The target is a DUF721 domain-containing protein from Methylobacteriaceae.

Target sequence: MTPAEIEAKVRGAHAEALGNRLMQRRRSSRIDDLVRDARLYGREAGADFARTHLGRLVDEAVGVAGCREGALELALHGSGHAALEGLAQALRDLTGLEVEVDGTTVRLSWA

Starting nanobody, numbered sequentially along its chain: EVQLVESGGGVVQPGGSLRLSCVASRIILRNHATAWYRQTPGNQRDWLATILIIGIPLYADSVKGRFTVSRDNAKNTVYLQMNSLRPEDTALYYCRDLKDNYWGQGTLVTVSS

Co-folded model of the target and the binder:
């Protein structure tokens, strides 16, 4: 998936969420489950997870920012460190945000 | 050398509007997340808004609904549209490139009757 295709998907999901706030928030709770249950090994698995779920991750960041939060933390306790680094780098490339790996947590910050 | 230059600040009455610009040289803002901050004397810089590479904006609660961040890729410029300005919006406003952590020099906004 090219960056342009990823952008189009994320923008479409965002626009739809603004028109369907209740439905969008139900989708947001699903990203928490996906992150918790993720079993990612190797740098490419982490990067692929970022690309696959970018729209949901951005929607979560929008919701968290509305609650005066400056960051979003993703707890990937079941995944390998190389995968967390691949996820973090892909998120930096796709969003332009600061992204850090701390233990089993990936933290995106925009403030 | 990378430079970010803010402009558009000035004196405006309460309820008024201003549009700030952040023009970049030697980086392409479409490939960077850009954020706006403000600072009053004696205080830390407060985050206001961020526009992602993918063009989606994030806002602090204090300005949501009044401020809008946008990007014009053709002009390599990020804007902050400020509406319904209040005296407490008086501050020095900065843009920041989040990818490489460059800051502009700031533009002053004064809201007074």
């Amino acid at each position: 998936m090219t960056p342009a295709e990823i952008e189009a998907k994320v923008r479409g999901a965002h626009a739809e969420a603004l028109g369907n706030r209740l439905m969008q928030r139900r989708r947001s709770s699903r990203i928490d489950d996906l992150v918790r249950d993720a079993r990612l090994y190797g740098r490419e698995a982490g990067a692929d997870f970022a690309r696959t779920h970018l729209g949901r991750l951005v929607d979560e960041a929008v919701g968290v920012a509305g609650c005066r939060e400056g960051a979003l933390e993703l707890a990937l306790h079941g995944s390998g460190h190389a995968a967390l680094e691949g996820l973090a780098q892909a998120l930096r490339d796709l969003t332009g945000l600061e992204v850090e790996v701390d233990g089993t947590t990936v933290r995106l910050s925009w403030a | 050398e990378v430079q970010l230059v803010e402009s558009g600040g000035g004196v405006v009455q309460p309820g008024g509007s201003l549009r700030l610009s952040c023009v970049a040289s030697r980086i392409i803002l479409r490939n960077h997340a850009t954020a706006w901050y403000r600072q009053t004397p004696g205080n830390q810089r407060d985050w206001l808004a961020t526009i992602l590479i993918i063009g989606i904006p994030l806002y602090a609660d204090s300005v949501k609904g009044r401020f809008t961040v946008s990007r014009d890729n053709a002009k390599n410029t990020v804007y902050l549209q400020m509406n319904s300005l209040r005296p407490e919006d008086t501050a020095l406003y900065y843009c920041r490139d989040l990818k490489d952590n460059y800051w502009g020099q700031g533009t002053l906004v004064t809201v007074s009757s």

All structures and binding outcomes here are computed predictions, not measurements.

## Variant 1: Ile53Ser and Arg96Asn

What happens when the binder takes Ile53Ser in CDR2 and Arg96Asn in CDR3?

The modelled interaction gets weaker. One edit removes a hydrophobic side chain and the other a positive charge, but neither design settles into a reliable pose, so no contacts explain the decline. The starting sequence remains the current lead.

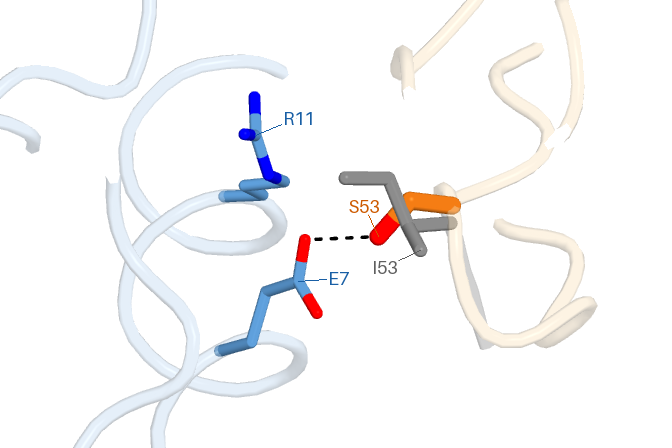
Ile53Ser near target Glu7 and Arg11, with the old side chain in gray, the new one in orange and target residues in blue. Throughout, dashed lines are the polar contacts of just the one model drawn; the text counts only contacts that most of the models share.

## Variant 2: Gly55Gln

How does the binder respond to Gly55Gln in CDR2?

The modelled interaction becomes much stronger, and a well-defined pose appears. Gln55 rests against target Arg11 and hydrogen-bonds to it through its own backbone. Glycine has that backbone too, so glutamine may help by adding contact surface and restraining a flexible loop. This variant becomes the current lead.

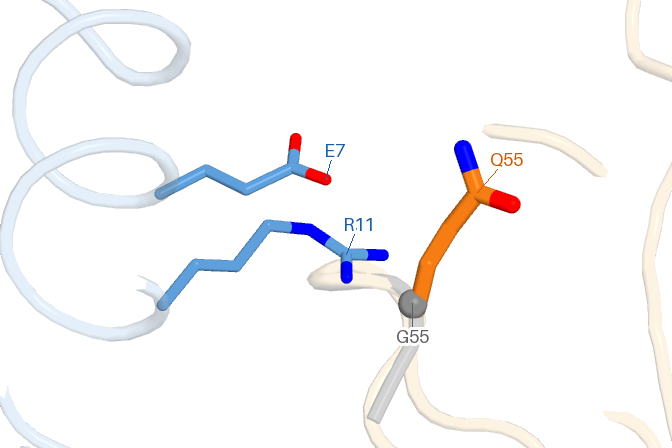
Gly55Gln with target Glu7 and Arg11.

## Variant 3: Ile53Tyr and Tyr59Arg

What follows from combining Ile53Tyr and Tyr59Arg in CDR2?

Together they greatly weaken the modelled interaction, leaving no dependable pose. In the current lead, Ile53 lies against target Leu94, Thr95 and Gly96, with a main-chain hydrogen bond to Thr95, while Tyr59 only grazes target Ala65 and Gly66. A bulky ring might disrupt the close fit at 53, though the new charge at 59 could also be responsible. Both edits are dropped.

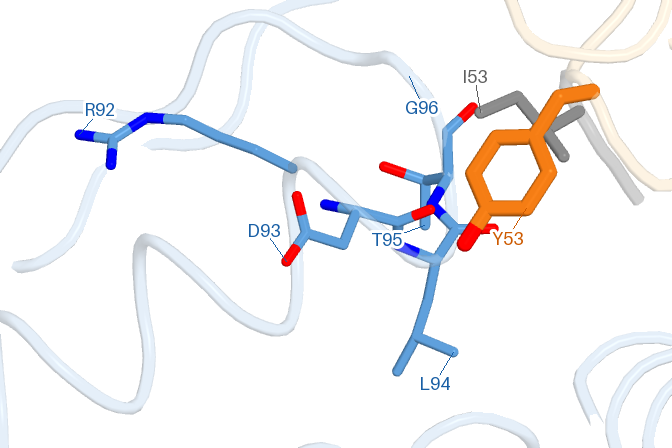
Ile53Tyr beside the target stretch from Arg92 to Gly96.

## Variant 4: Ile54His and Gln55Tyr

What do Ile54His and Gln55Tyr do to the same loop?

The modelled interaction is far weaker, and the binder no longer docks consistently. Ile54 had touched target Glu7 and Val10, and both replaced residues had backbone hydrogen bonds to target Arg11. Neighbouring rings may be hard to fit here, but their effects cannot be separated. The current lead stays.

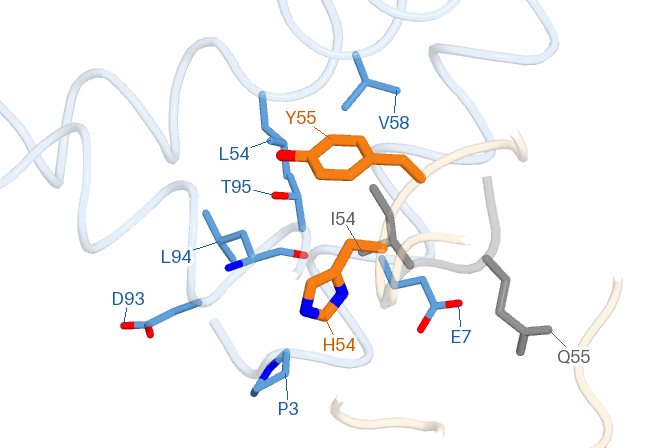
Ile54His and Gln55Tyr with target residues including Glu7, Leu54, Val58 and Leu94.

## Variant 5: Thr50Asp and Ile54Leu

Where do the CDR2 edits Thr50Asp and Ile54Leu take the design?

They lead to a much weaker modelled interaction with no settled pose. Binder Thr50 had nestled against target Trp110 and hydrogen-bonded to its backbone. Aspartate puts a charge in that snug spot, while leucine changes the branching of the side chain facing target Glu7 and Val10. The charge is the more drastic change, but either could matter, and neither is kept.

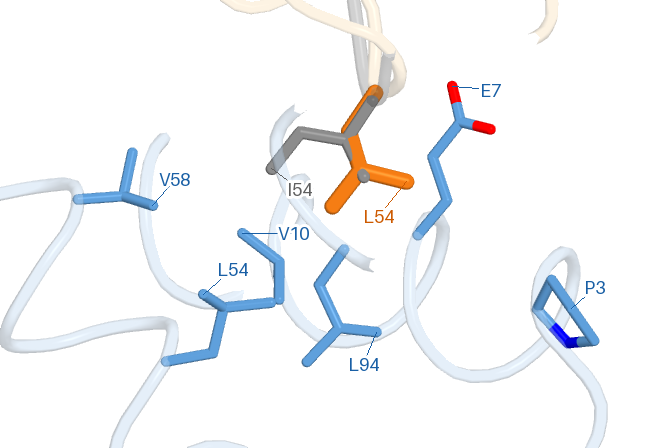
Ile54Leu with target residues including Glu7, Val10, Leu54 and Val58.

## Variant 6: Leu58Asp

What is the effect of Leu58Asp in CDR2?

The modelled interaction weakens sharply and the pose becomes uncertain. Binder Leu58 had covered a nonpolar patch formed by target Ala61, Val62, Ala65 and Trp110. Aspartate probably loses that hydrophobic contact and would have to shed water with no positive partner to compensate. Leucine stays.

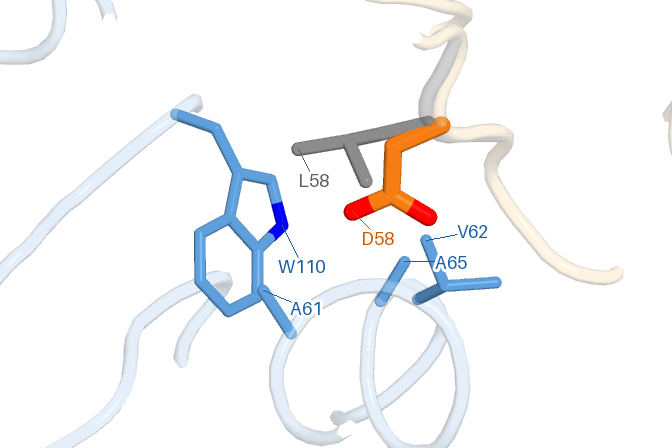
Leu58Asp facing target Ala61, Val62, Ala65 and Trp110.

## Variant 7: Thr50Asn

How does the binder fare with Thr50Asn alone?

A far weaker modelled interaction results, without a trustworthy pose. Asparagine is neutral and can form hydrogen bonds, yet it does not stand in for threonine against target Trp110. Charge therefore need not explain the earlier aspartate result: both replacements lack threonine's compact, branched arrangement of hydroxyl and methyl, which may be what this site needs. Thr50 is retained.

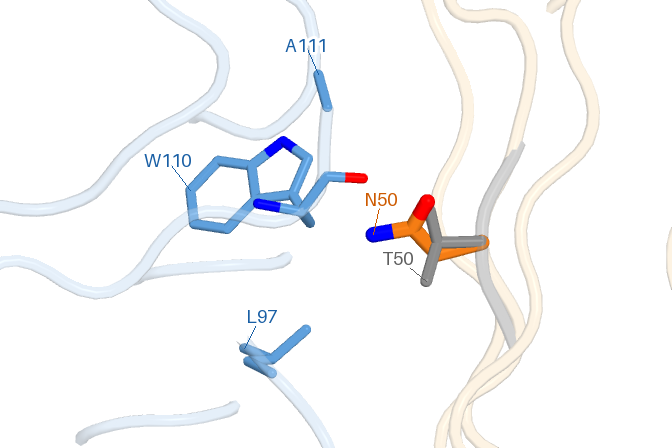
Thr50Asn with target Leu97, Trp110 and Ala111.

## Variant 8: Ile54Asp and Leu98Phe

What comes of Ile54Asp in CDR2 together with Leu98Phe in CDR3?

The pair makes the modelled interaction much weaker, and no clear pose survives. Aspartate brings a negative charge to where Ile54 met target Glu7 and Val10, while phenylalanine adds bulk where binder Leu98 met target Trp110. Repulsion or crowding could be responsible. The current lead is unchanged.

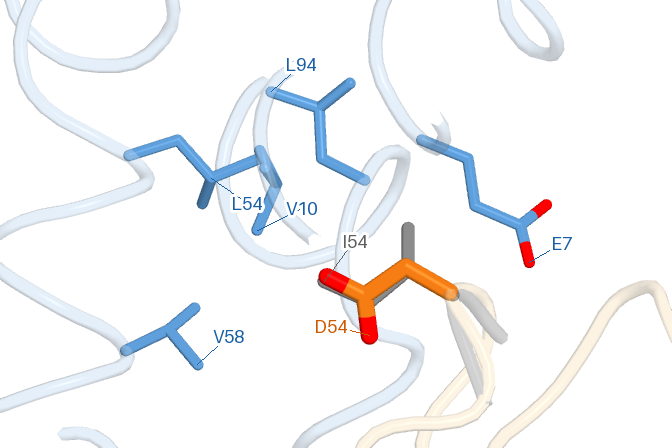
Ile54Asp with target Glu7, Val10, Leu54, Val58 and Leu94.

## Variant 9: Ala33Pro and Gln55Gly

What if Ala33Pro in CDR1 accompanies Gln55Gly in CDR2?

The modelled interaction falls off steeply, and the pose is again unresolved. Restoring glycine undoes the edit that established the pose and its contact with target Arg11, which may be explanation enough. Proline could also distort the binder's backbone where Ala33 touched target Gly96. Neither edit goes forward.

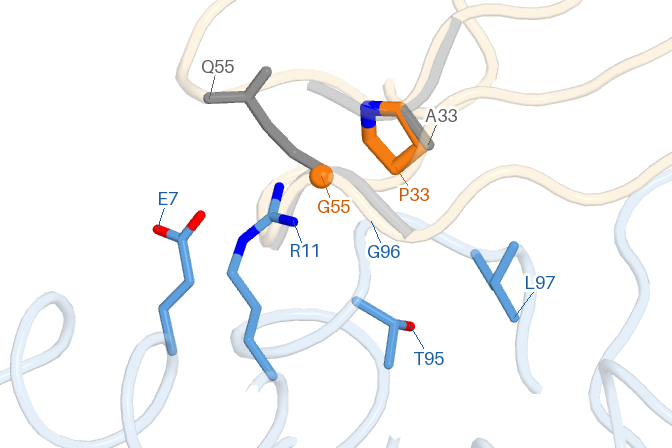
Ala33Pro and Gln55Gly with target Glu7, Arg11, Thr95, Gly96 and Leu97.

## Variant 10: Pro57Ser and Leu98Arg

How do Pro57Ser in CDR2 and Leu98Arg in CDR3 change things?

The modelled interaction gets stronger. Like leucine, binder Arg98 leans on target Trp110, but it also forms a salt bridge and a main-chain hydrogen bond with target Glu98. It touches target Ser109 as well, and hydrogen-bonds to the backbone of Ser109, Trp110 and Ala111. Ser57, like proline, only brushes target Val62.

Elsewhere, binder Ala33 gains a main-chain bond to target Gly96 and contact with Leu97, and binder Asn101 bonds to target Glu98. Binder Ile54 and Gln55 lose their packing against target Glu7, Val10 and Arg11. The contacts point toward arginine, though serine may contribute. Both edits enter the current lead.

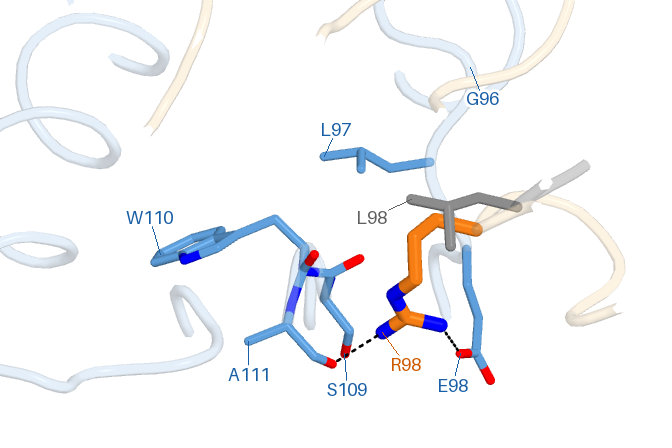
Leu98Arg among target Gly96, Leu97, Glu98, Ser109, Trp110 and Ala111.

## Variant 11: Ile56Phe

What does Ile56Phe in CDR2 bring?

It weakens the modelled interaction. Ile56 touches target Val58, whereas phenylalanine also reaches target Val10 and Val62. The wider contact does not explain the decline, though the rigid ring may fit with some strain. Isoleucine is kept.

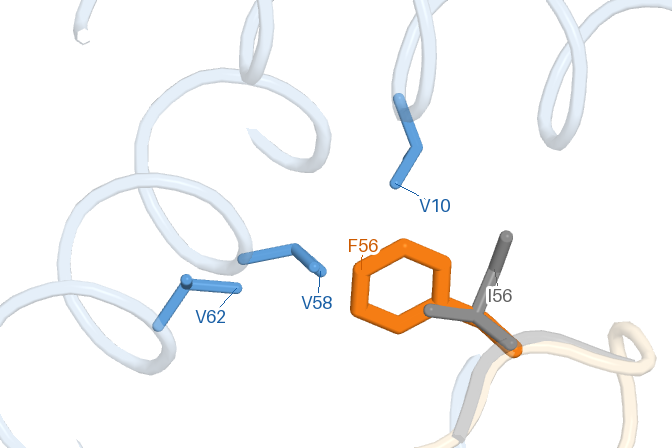
Ile56Phe with target Val10, Val58 and Val62.

## Variant 12: Ala33Leu

How is Ala33Leu in CDR1 received?

The modelled interaction ends up much weaker. Leucine still touches target Gly96 and Leu97 but loses alanine's main-chain bond to Gly96. Binder Arg98 also shifts, gaining contact with target Ala111 while losing its hold on Ser109 and its main-chain bond to target Glu98. The larger side chain probably wedges apart surfaces that alanine lets sit close. Ala33 stays.

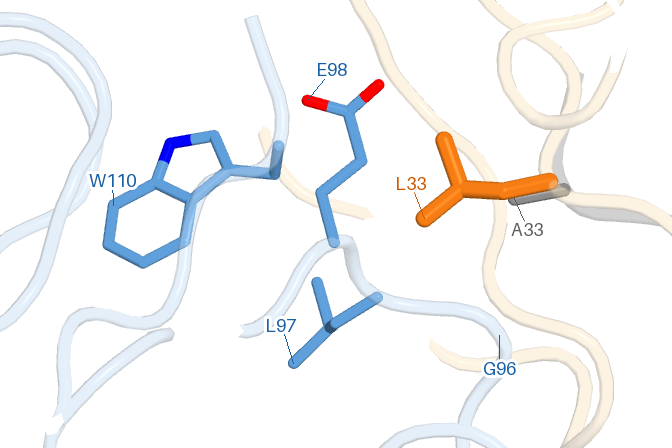
Ala33Leu with target Gly96, Leu97, Glu98 and Trp110.

## Variant 13: Leu58Ser

What happens with Leu58Ser in CDR2?

Here the modelled interaction is far weaker, with no convincing pose. In the current lead, binder Leu58 sits against target Val62 and Trp110. Uncharged serine fares as poorly as aspartate did, suggesting that the common problem is the loss of hydrophobic bulk. The edit is discarded.

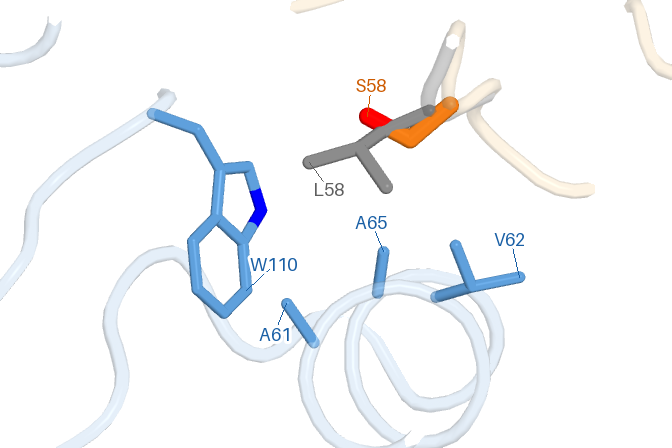
Leu58Ser facing target Ala61, Val62, Ala65 and Trp110.

## Variant 14: Arg98Ser

What difference does Arg98Ser in CDR3 make?

The result is a weaker modelled interaction. Serine only skims target Gly96 and Glu98, giving up the salt bridge and the hydrogen bonds to the target's last residues. The bonds from binder Ala33 and Asn101 disappear too, and new CDR2 contacts with target Val10 and Arg11 do not compensate. Since Ser57 is still present, this shows that arginine contributes in its own right, and it remains in the current lead.

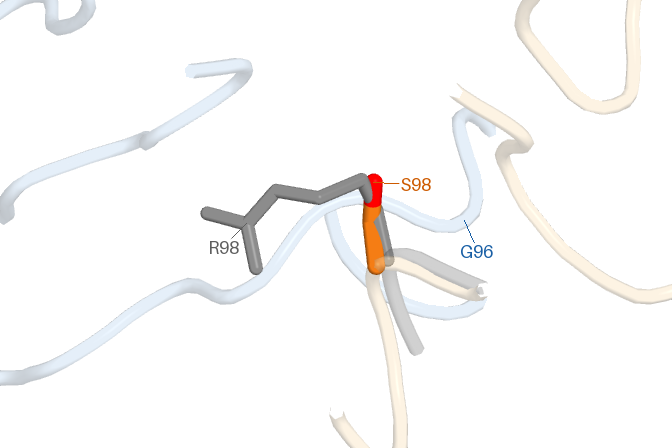
Arg98Ser near target Gly96.

## Variant 15: His32Arg

How does His32Arg in CDR1 turn out?

The modelled interaction grows stronger, for reasons the contacts leave unclear. His32 only grazed target Gly96, and Arg32 has no persistent partner on the target. Binder Leu58 picks up target Ala65, but Ala33 loses contact with target Leu97, and the main-chain bonds from Ala33 and Arg98 vanish. Those bonds thus seem dispensable, and their loss alone is unlikely to explain the Ala33Leu result. Arg32 may act indirectly through loop shape, and it joins the current lead.

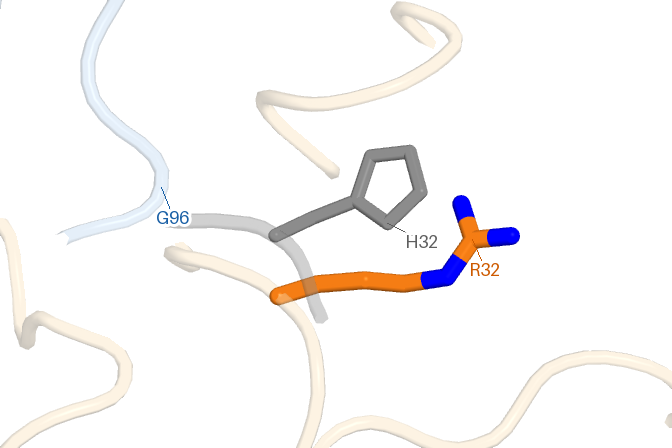
His32Arg near target Gly96.

## Variant 16: Ile56Val and Arg98Met

What is the outcome of Ile56Val in CDR2 with Arg98Met in CDR3?

With both edits, the modelled interaction gets weaker. Valine keeps the contact with target Val58. Methionine still lies against target Trp110 but cannot supply arginine's salt bridge or its hydrogen bonds to Ser109 and Ala111. Binder Arg96 takes over the pairing with target Glu98, while binder Tyr37 loses touch with Ala111. Losing Arg98's polar contacts is a plausible cause, as with serine, but valine may share the responsibility. Neither edit is kept.

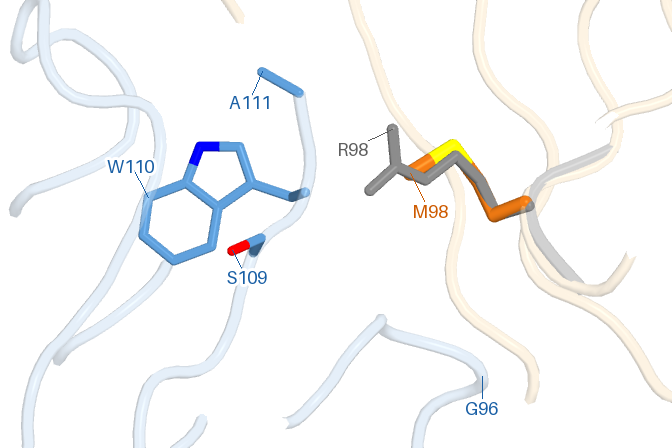
Arg98Met with target Gly96, Ser109, Trp110 and Ala111.

## The resulting design

Variant 15 is the best overall. It carries His32Arg, Gly55Gln, Pro57Ser and Leu98Arg, and has a well-defined pose and a much stronger modelled interaction than the start.

Final sequence: EVQLVESGGGVVQPGGSLRLSCVASRIILRNRATAWYRQTPGNQRDWLATILIIQISLYADSVKGRFTVSRDNAKNTVYLQMNSLRPEDTALYYCRDRKDNYWGQGTLVTVSS

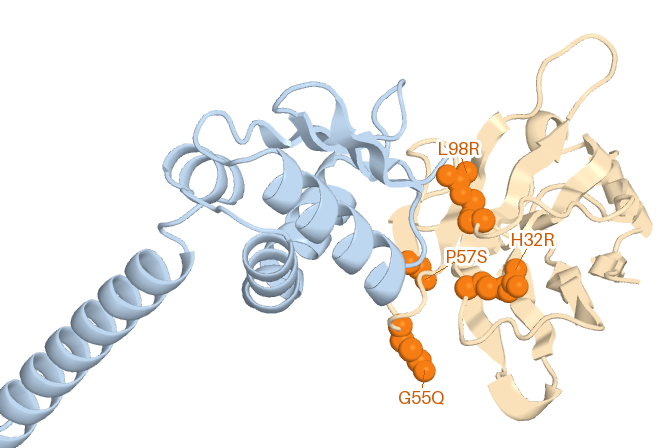
The whole final complex, with the target pale blue, the binder pale orange and the changed side chains as orange spheres.

## What the predictions favor

The predictions favor a binder that surrounds target Trp110 and covers the nonpolar helix face beside it. That calls for hydrophobic bulk at binder 58, with leucine against target Ala61, Val62 and Ala65, and compact threonine at binder 50 to bond with the Trp110 backbone. Binder 98 is best served by long, positively charged arginine, which pairs with target Glu98 and reaches the backbone of Ser109 and Ala111. From the framework, Trp47 meets target Ala65, Trp110 and Ala111, Tyr37 meets Ala111 and Asp61 meets Gly66, though none of these was varied.

Along target Leu94 to Leu97, the modelled interface uses aliphatic Leu52 and Ile53 and a small Ala33, while binder Ile56 covers target Val58. Gln55 and Arg32 are favored despite having no steady contacts in the final complex, perhaps because they shape their loops.

The predictions argue against small polar or acidic residues at binder 58, asparagine at 50, added bulk at 33 or 56, glycine at 55 and serine at 98. Replacements at 53 and 54 fared poorly only alongside other edits, so those positions are less settled.